User: The target is the putative biotin carboxyl carrier protein from Corynebacterium.

Target sequence: MNKEQSNMDGKVNRMDICAPFAGVVHYHVTPGQRVEPGETLAVVEAVKLEAPVVSPVAGTVGSLDRDDFSNVDGGDRIVAITD

Starting antibody Fv, with heavy (HC) and light (LC) chains each numbered sequentially: VH: DVQLQESGPSLVKPSQTLSLTCSVTGDSITNNGWSWIRKFPGNRLEYMGFVANKRYISYNPSLKSRISITRDTSKNQYYLDLNSVTTEDTATYYCANVNLNYWGQGTLVTVSA VL: DIVLTQSPATLSVTPGNSVSLSCRASQSVGYNLHWYQQKSHESPRLLIKYASQLHSGIPSRFSGSGSGTDFTLSINSVETEDFGMYFCQQRQGKNRTFGGGTKLEIK

Here is the predicted structure of the unmutated complex.
């Protein structure tokens, strides 16, 4: 489940993007890249299951929180989107 | 602390297969992707390829017909096989993780008759 | 393949002075450009990842900048341990490539 942070006027300043389940993460974006809603940020692969992780918002890709091709657990933040 | 160590022959004859092993300590090889890089005389670096799991294998196109990178999770090792070598394959070979922030010390392999 | 062209090939500097090393890509790599140092008889060491992010344990006198096709590694107040080879590396293309290197040597 992704986590959002808002400023005092209710605008989302930051969206934390989390792994949907445990697996190996592979990023399709880099820090500083602009993305649109629905754009693939990463793919998480588990045994016989893989899912793209897409951006729910437009914004700028922040630092990548995991090494590419590393293991993550479900709920781990993998990247944030800011605007 | 993740550490990597290359091992294998220092001399290989032309037309043979160059086979190297990278031993990884300090973490399971299943927790990362793993690469082979070589440095030619004259300080030119070449990324040879990587393996992350059976699904994520990538090879340098210039080597694609000759290269194989495999791993053995029970030994915590991964391997380079380079077929049909020539003297132009003489280089120092390094193992490293896919993001290249952990490197082995390198092993010089000379291809000579 | 994306070709990375580093300049100058050799840079002579007196310790204490600052330098900048250039890496130019043949096509855009976004921010997916990384800098390595290699001293004699040592393995490469990651300095900067994603154009400008200082790797853990690397002195703050190193910094990186740029995006797209033009990138710079800067060393503020060069120290004697900084002499050696510097390589850029891109991971945007299917084939990950290195630049030809810049040798940093004592003047």

All structures here are computer models, and the binding effects are predicted from them rather than measured.

For the first step, what does HC N99R do to affinity for the target?

Reply: It sharply reduces predicted affinity. HC N99, in CDR-H3, rests against target D68. Arginine might seem a natural partner for that acid, but the variant has no reliable docking position, perhaps because the longer side chain does not fit.

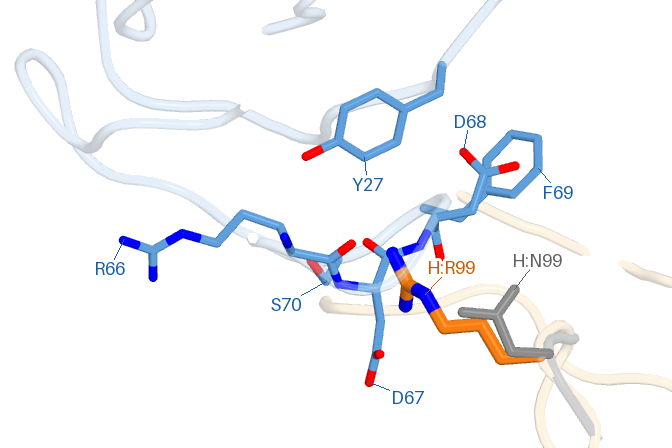
HC N99R overlaid on the earlier pose near target D67, D68 and F69, with the old side chain gray, the new one orange and target residues blue. In every panel, a dashed line is a polar contact in that particular model; the text counts only contacts that most of the models share.

User: Is the LC Y50N variant a stronger binder?

Reply: No, it is predicted to be much weaker. LC Y50, in CDR-L2, lies across target T30, P31 and L64. Small, polar asparagine probably cannot cover this largely nonpolar patch, and no dependable complex emerges.

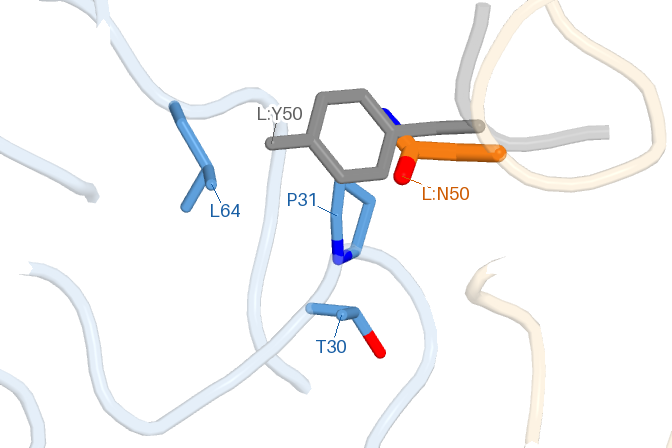
LC Y50N beside target T30, P31 and L64.

User: Evaluate the effect of LC Y50V on affinity.

Reply: Predicted affinity falls steeply, again without a trustworthy pose. Valine is nonpolar but short, which suggests that the patch needs the ring's reach and breadth as well as its hydrophobicity.

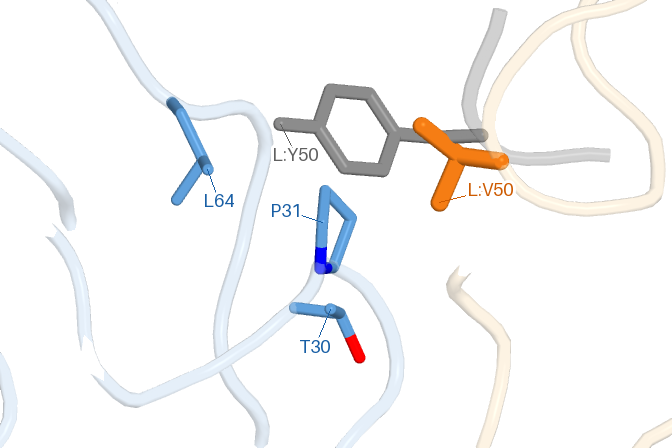
LC Y50V beside target T30, P31 and L64.

User: Would HC Y56R bind more weakly than the parent sequence, or more strongly?

Reply: Probably neither; the predictions are roughly equal. HC Y56, in CDR-H2, contacts target H26 and F69. Arginine keeps only F69, where its long chain may stand in for the ring. The parent sequence keeps tyrosine.

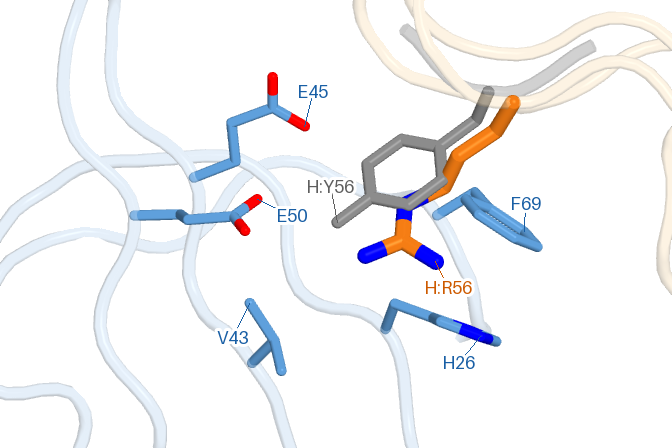
HC Y56R with target H26, E45, E50 and F69.

User: Is HC N31V + HC N32S + LC Y31R + LC Y50Q an upgrade or a downgrade?

Reply: A large predicted downgrade. In the parent's CDR-H1, HC N31 hydrogen-bonds to target N71 and HC N32 grazes target D68 and F69, while LC Y31 in CDR-L1 covers target P31 and G32. The variant cannot be placed reliably. Losing the LC Y50 ring is a plausible cause, but the mutations are not separated here.

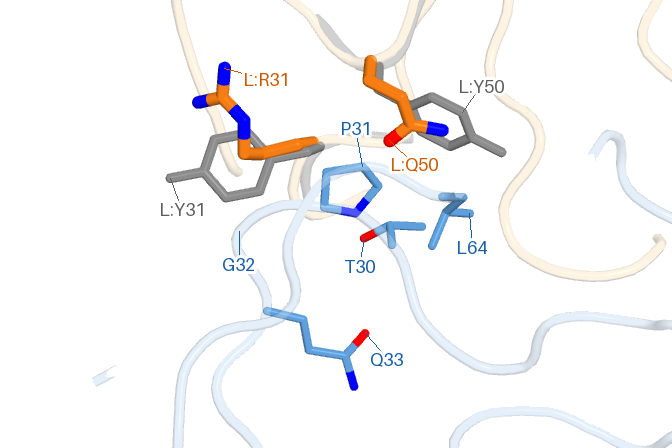
LC Y50Q + LC Y31R overlaid on the earlier pose near target T30, P31, G32 and L64.

User: What does LC Q92K do to affinity?

Reply: It raises predicted affinity, and this variant becomes the parent sequence. The CDR-L3 residue only trades a faint contact with target T30 for one with H26, but the whole pose shifts. The HC T30 backbone now hydrogen-bonds to target N71, and HC N32 settles against target D67 with a hydrogen bond.

In exchange, HC A52 leaves target F69, HC N53 loses its hydrogen bond to target E45, and HC R55 loses its salt bridge to target E50. The benefit seems to come from this rearrangement more than from any lysine contact.

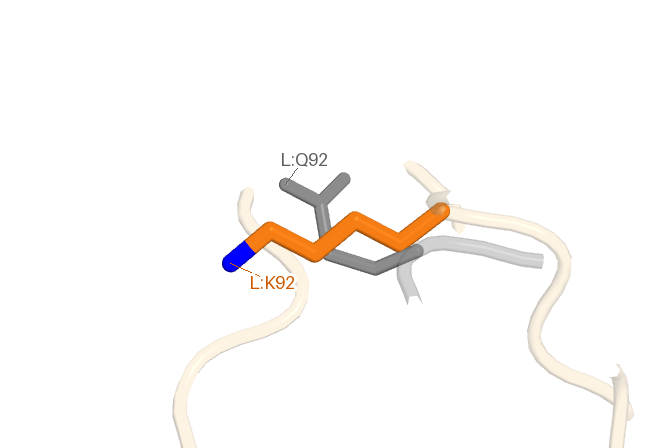
LC Q92K with the old binder overlaid on the new pose and no target residue close enough to draw.

User: Is HC G33D a stronger binder?

Reply: No, it is expected to be far weaker. HC G33, in CDR-H1, skims target F69 and S70. Aspartate leaves the pose uncertain, possibly because it pushes bulk and charge against the aromatic ring.

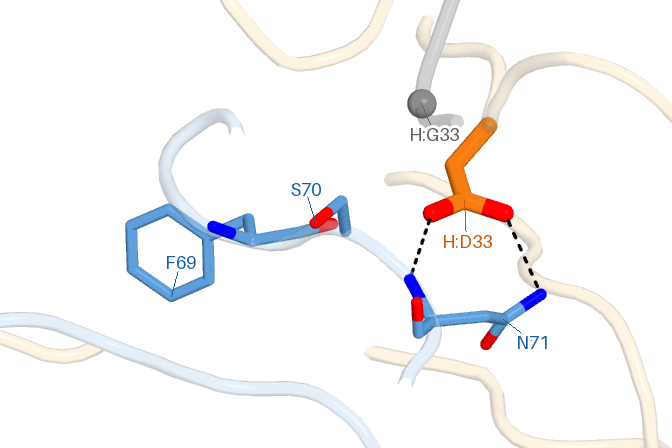
HC G33D near target F69, S70 and N71.

User: Evaluate the effect of LC G93D.

Reply: There is no discernible effect on computed affinity. At this CDR-L3 position, both residues just brush target H26 and F69, which suggests room to spare. Glycine stays.

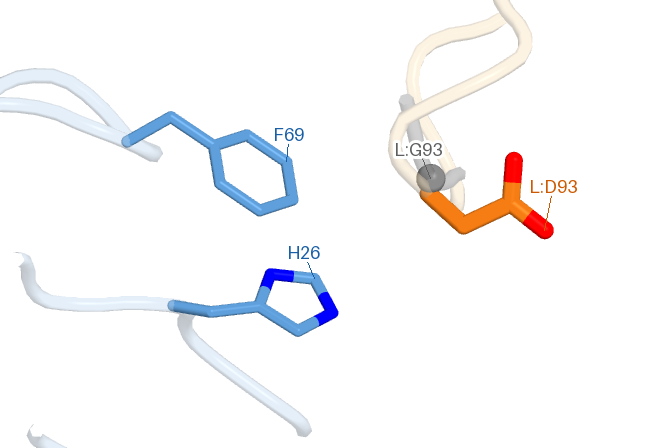
LC G93D near target H26 and F69.

User: Would HC G33V + HC Y56T + HC N97D + HC N99W bind more weakly or more strongly?

Reply: Much more weakly, by prediction, with no credible docking position. In the parent sequence, HC Y56 now lies against target V24, E45 and F69. HC N97 and N99 both hydrogen-bond to target D67, and HC N99 also bonds to the target's D68 backbone. An acid facing D67, a lost ring and crowding at HC 33 or 99 could each contribute.

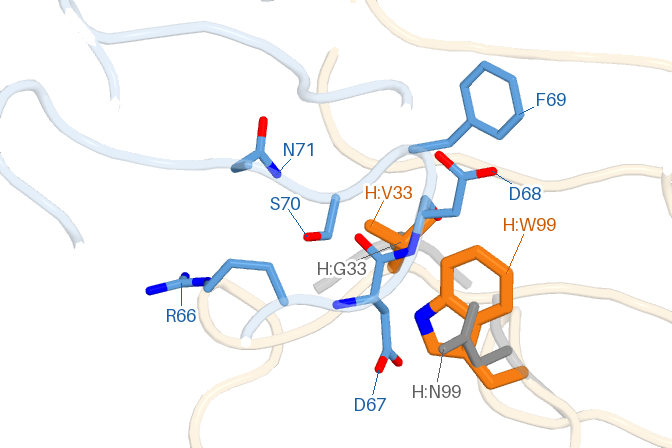
HC N99W + HC G33V overlaid on the earlier pose along target R66 to N71.

User: Is HC K54E an upgrade or a downgrade?

Reply: A predicted upgrade, and it joins the parent sequence. Neither lysine nor glutamate at this CDR-H2 position makes a lasting contact with the target, so the contacts do not explain the gain.

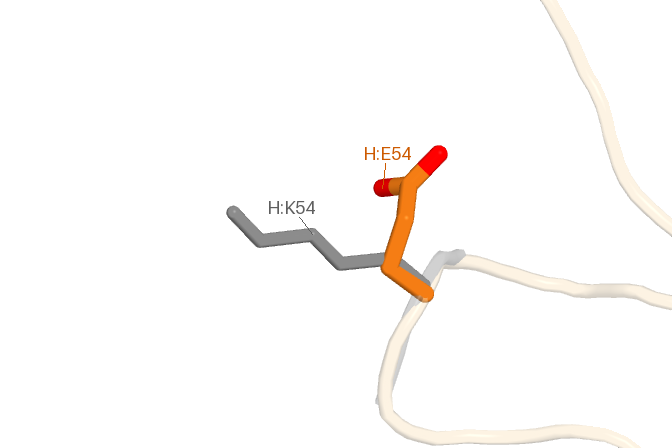
HC K54E, with no target residue close enough to draw.

User: What does HC N97A do to affinity?

Reply: It greatly reduces modelled affinity and leaves the pose unresolved. Alanine cannot supply this CDR-H3 residue's hydrogen bond to target D67, suggesting that the acid needs a polar partner here.

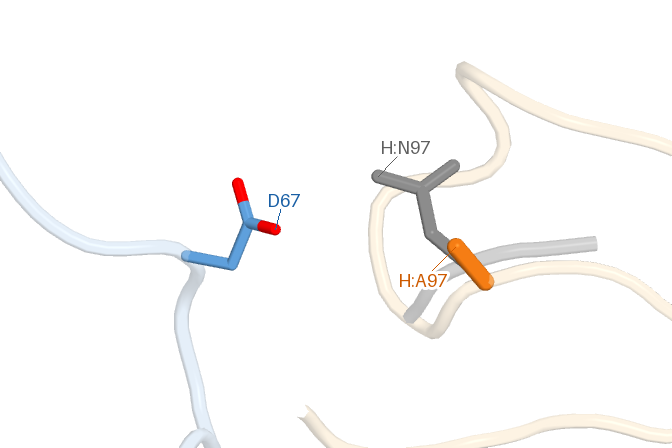
HC N97A beside target D67.

User: Is LC Y31F a stronger binder?

Reply: No, it is predicted to bind about as well. LC Y31 now only grazes target T30, as does phenylalanine, so the hydroxyl appears to matter little. Tyrosine is retained.

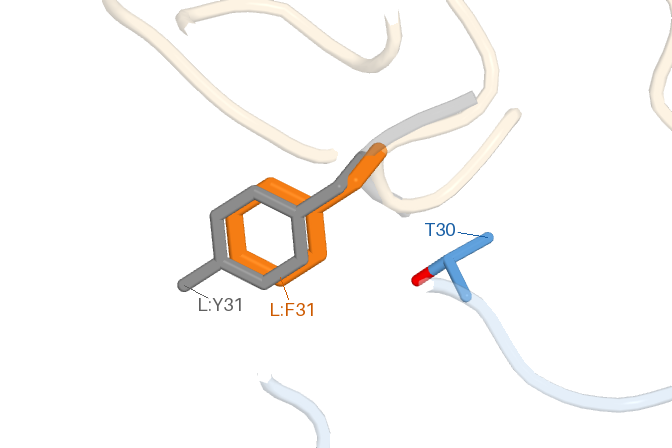
LC Y31F beside target T30.

User: Evaluate the effect of HC Y56H.

Reply: Predicted affinity decreases sharply. Histidine keeps the contacts with target V24 and E45 but loses F69. Arginine reaches F69 and is tolerated, albeit in the earlier parent, so reaching that ring may be what counts.

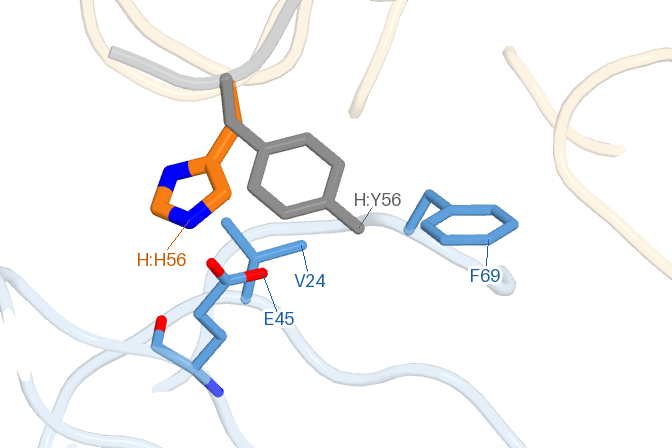
HC Y56H with target V24, E45 and F69.

User: Would LC N32V bind more weakly or more strongly?

Reply: Far more weakly, according to the prediction. LC N32, in CDR-L1, sits against target T30, and the valine variant finds no convincing pose. Its branched, nonpolar shape may suit the spot poorly, though that contact alone hardly explains so large a drop.

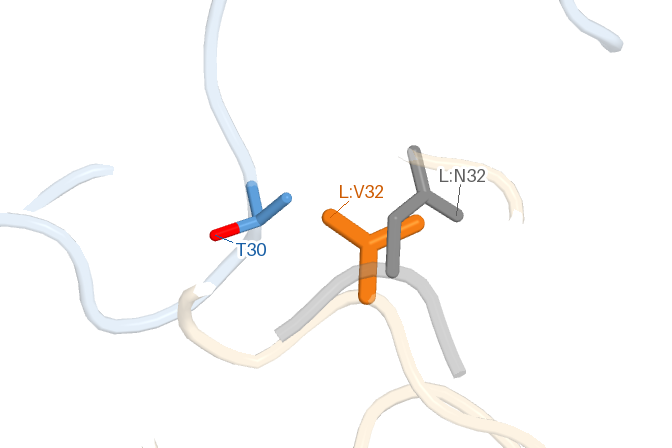
LC N32V beside target T30.

User: Is HC N31Q + HC N32H + HC G33A + HC N97R an upgrade or a downgrade?

Reply: An upgrade in predicted binding, and all four mutations are carried forward. HC 31 goes from glancing contacts with target R66, S70 and N71 to a backbone-to-backbone hydrogen bond with N71. HC H32 preserves the hydrogen bond to target D67, and HC A33 presses against target F69, which glycine only skims. HC R97 turns a hydrogen bond with target D67 into a salt bridge, while the unchanged LC R96 gains one with target D68.

Positive charges plausibly suit these adjacent acids, and a methyl group may fit where aspartate does not, but no single mutation can take the credit.

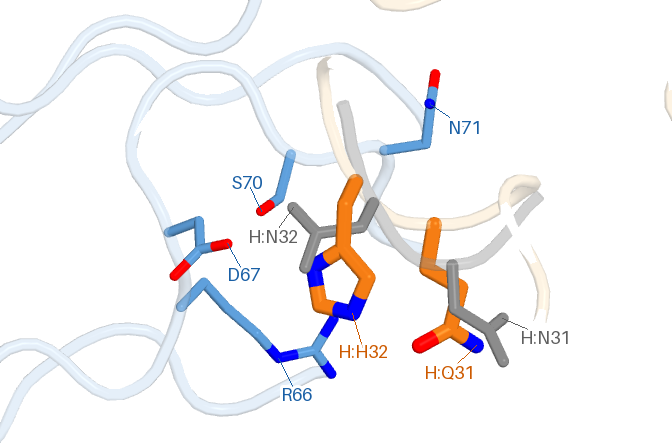
HC N32H + HC N31Q near target R66, D67, S70 and N71.

User: What does HC A52Y do to affinity?

Reply: It reduces predicted affinity severely. HC A52, in CDR-H2, touches target V24 and hydrogen-bonds through its backbone to target N71. Tyrosine keeps only the V24 contact. HC T30 and N53 also lose their bonds to target N71, and HC A33 swaps its packing against target F69 for a backbone hydrogen bond. HC Q31 gains a bond to target N71 and HC H32 nestles against target D67, apparently without compensating. The bulky ring probably disturbs the fit around N71, and alanine stays.

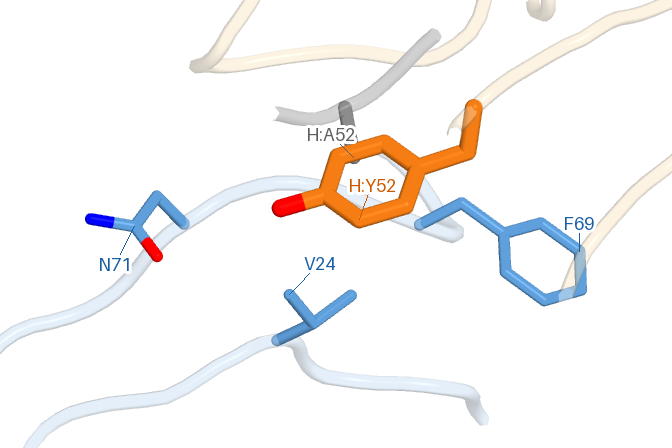
HC A52Y with target V24, F69 and N71.

User: Which design is best overall?

Reply: The one carrying HC N31Q + HC N32H + HC G33A + HC K54E + HC N97R + LC Q92K. It is predicted to bind far better than the start, and its interface is modelled with confidence.

Final sequence: VH: DVQLQESGPSLVKPSQTLSLTCSVTGDSITQHAWSWIRKFPGNRLEYMGFVANERYISYNPSLKSRISITRDTSKNQYYLDLNSVTTEDTATYYCARVNLNYWGQGTLVTVSA VL: DIVLTQSPATLSVTPGNSVSLSCRASQSVGYNLHWYQQKSHESPRLLIKYASQLHSGIPSRFSGSGSGTDFTLSINSVETEDFGMYFCQQRKGKNRTFGGGTKLEIK

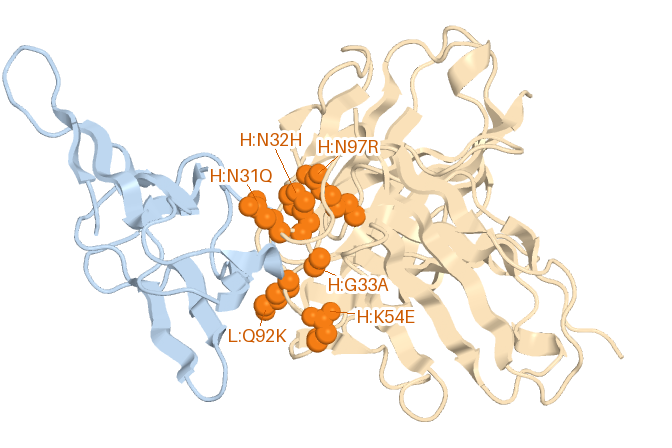
The final complex, with the target pale blue, the binder pale orange and side chains that differ from the start as orange spheres.

User: What does this target want from a binder?

Reply: The predictions favor hydrogen-bond donors and well-placed positive charges around target D67 and D68, supplied by HC H32, R97 and N99 and by LC R96. They favor enclosing target F69 with aromatic HC F50 and Y56, small HC A33 and the long chain of LC K94. Target N71 is held by HC N53 and the backbones of HC T30, Q31 and A52, with a small side chain preferred at HC 52. Target T30 and P31 favor the broad ring of LC Y50, with LC N32 alongside.

The predictions argue against shrinking LC Y50, losing the reach of HC 56 to target F69, or removing the polar group at HC 97 or LC 32. They also disfavor an acid at HC 33 and bulk at HC 52 or 99, even a positively charged side chain at the latter.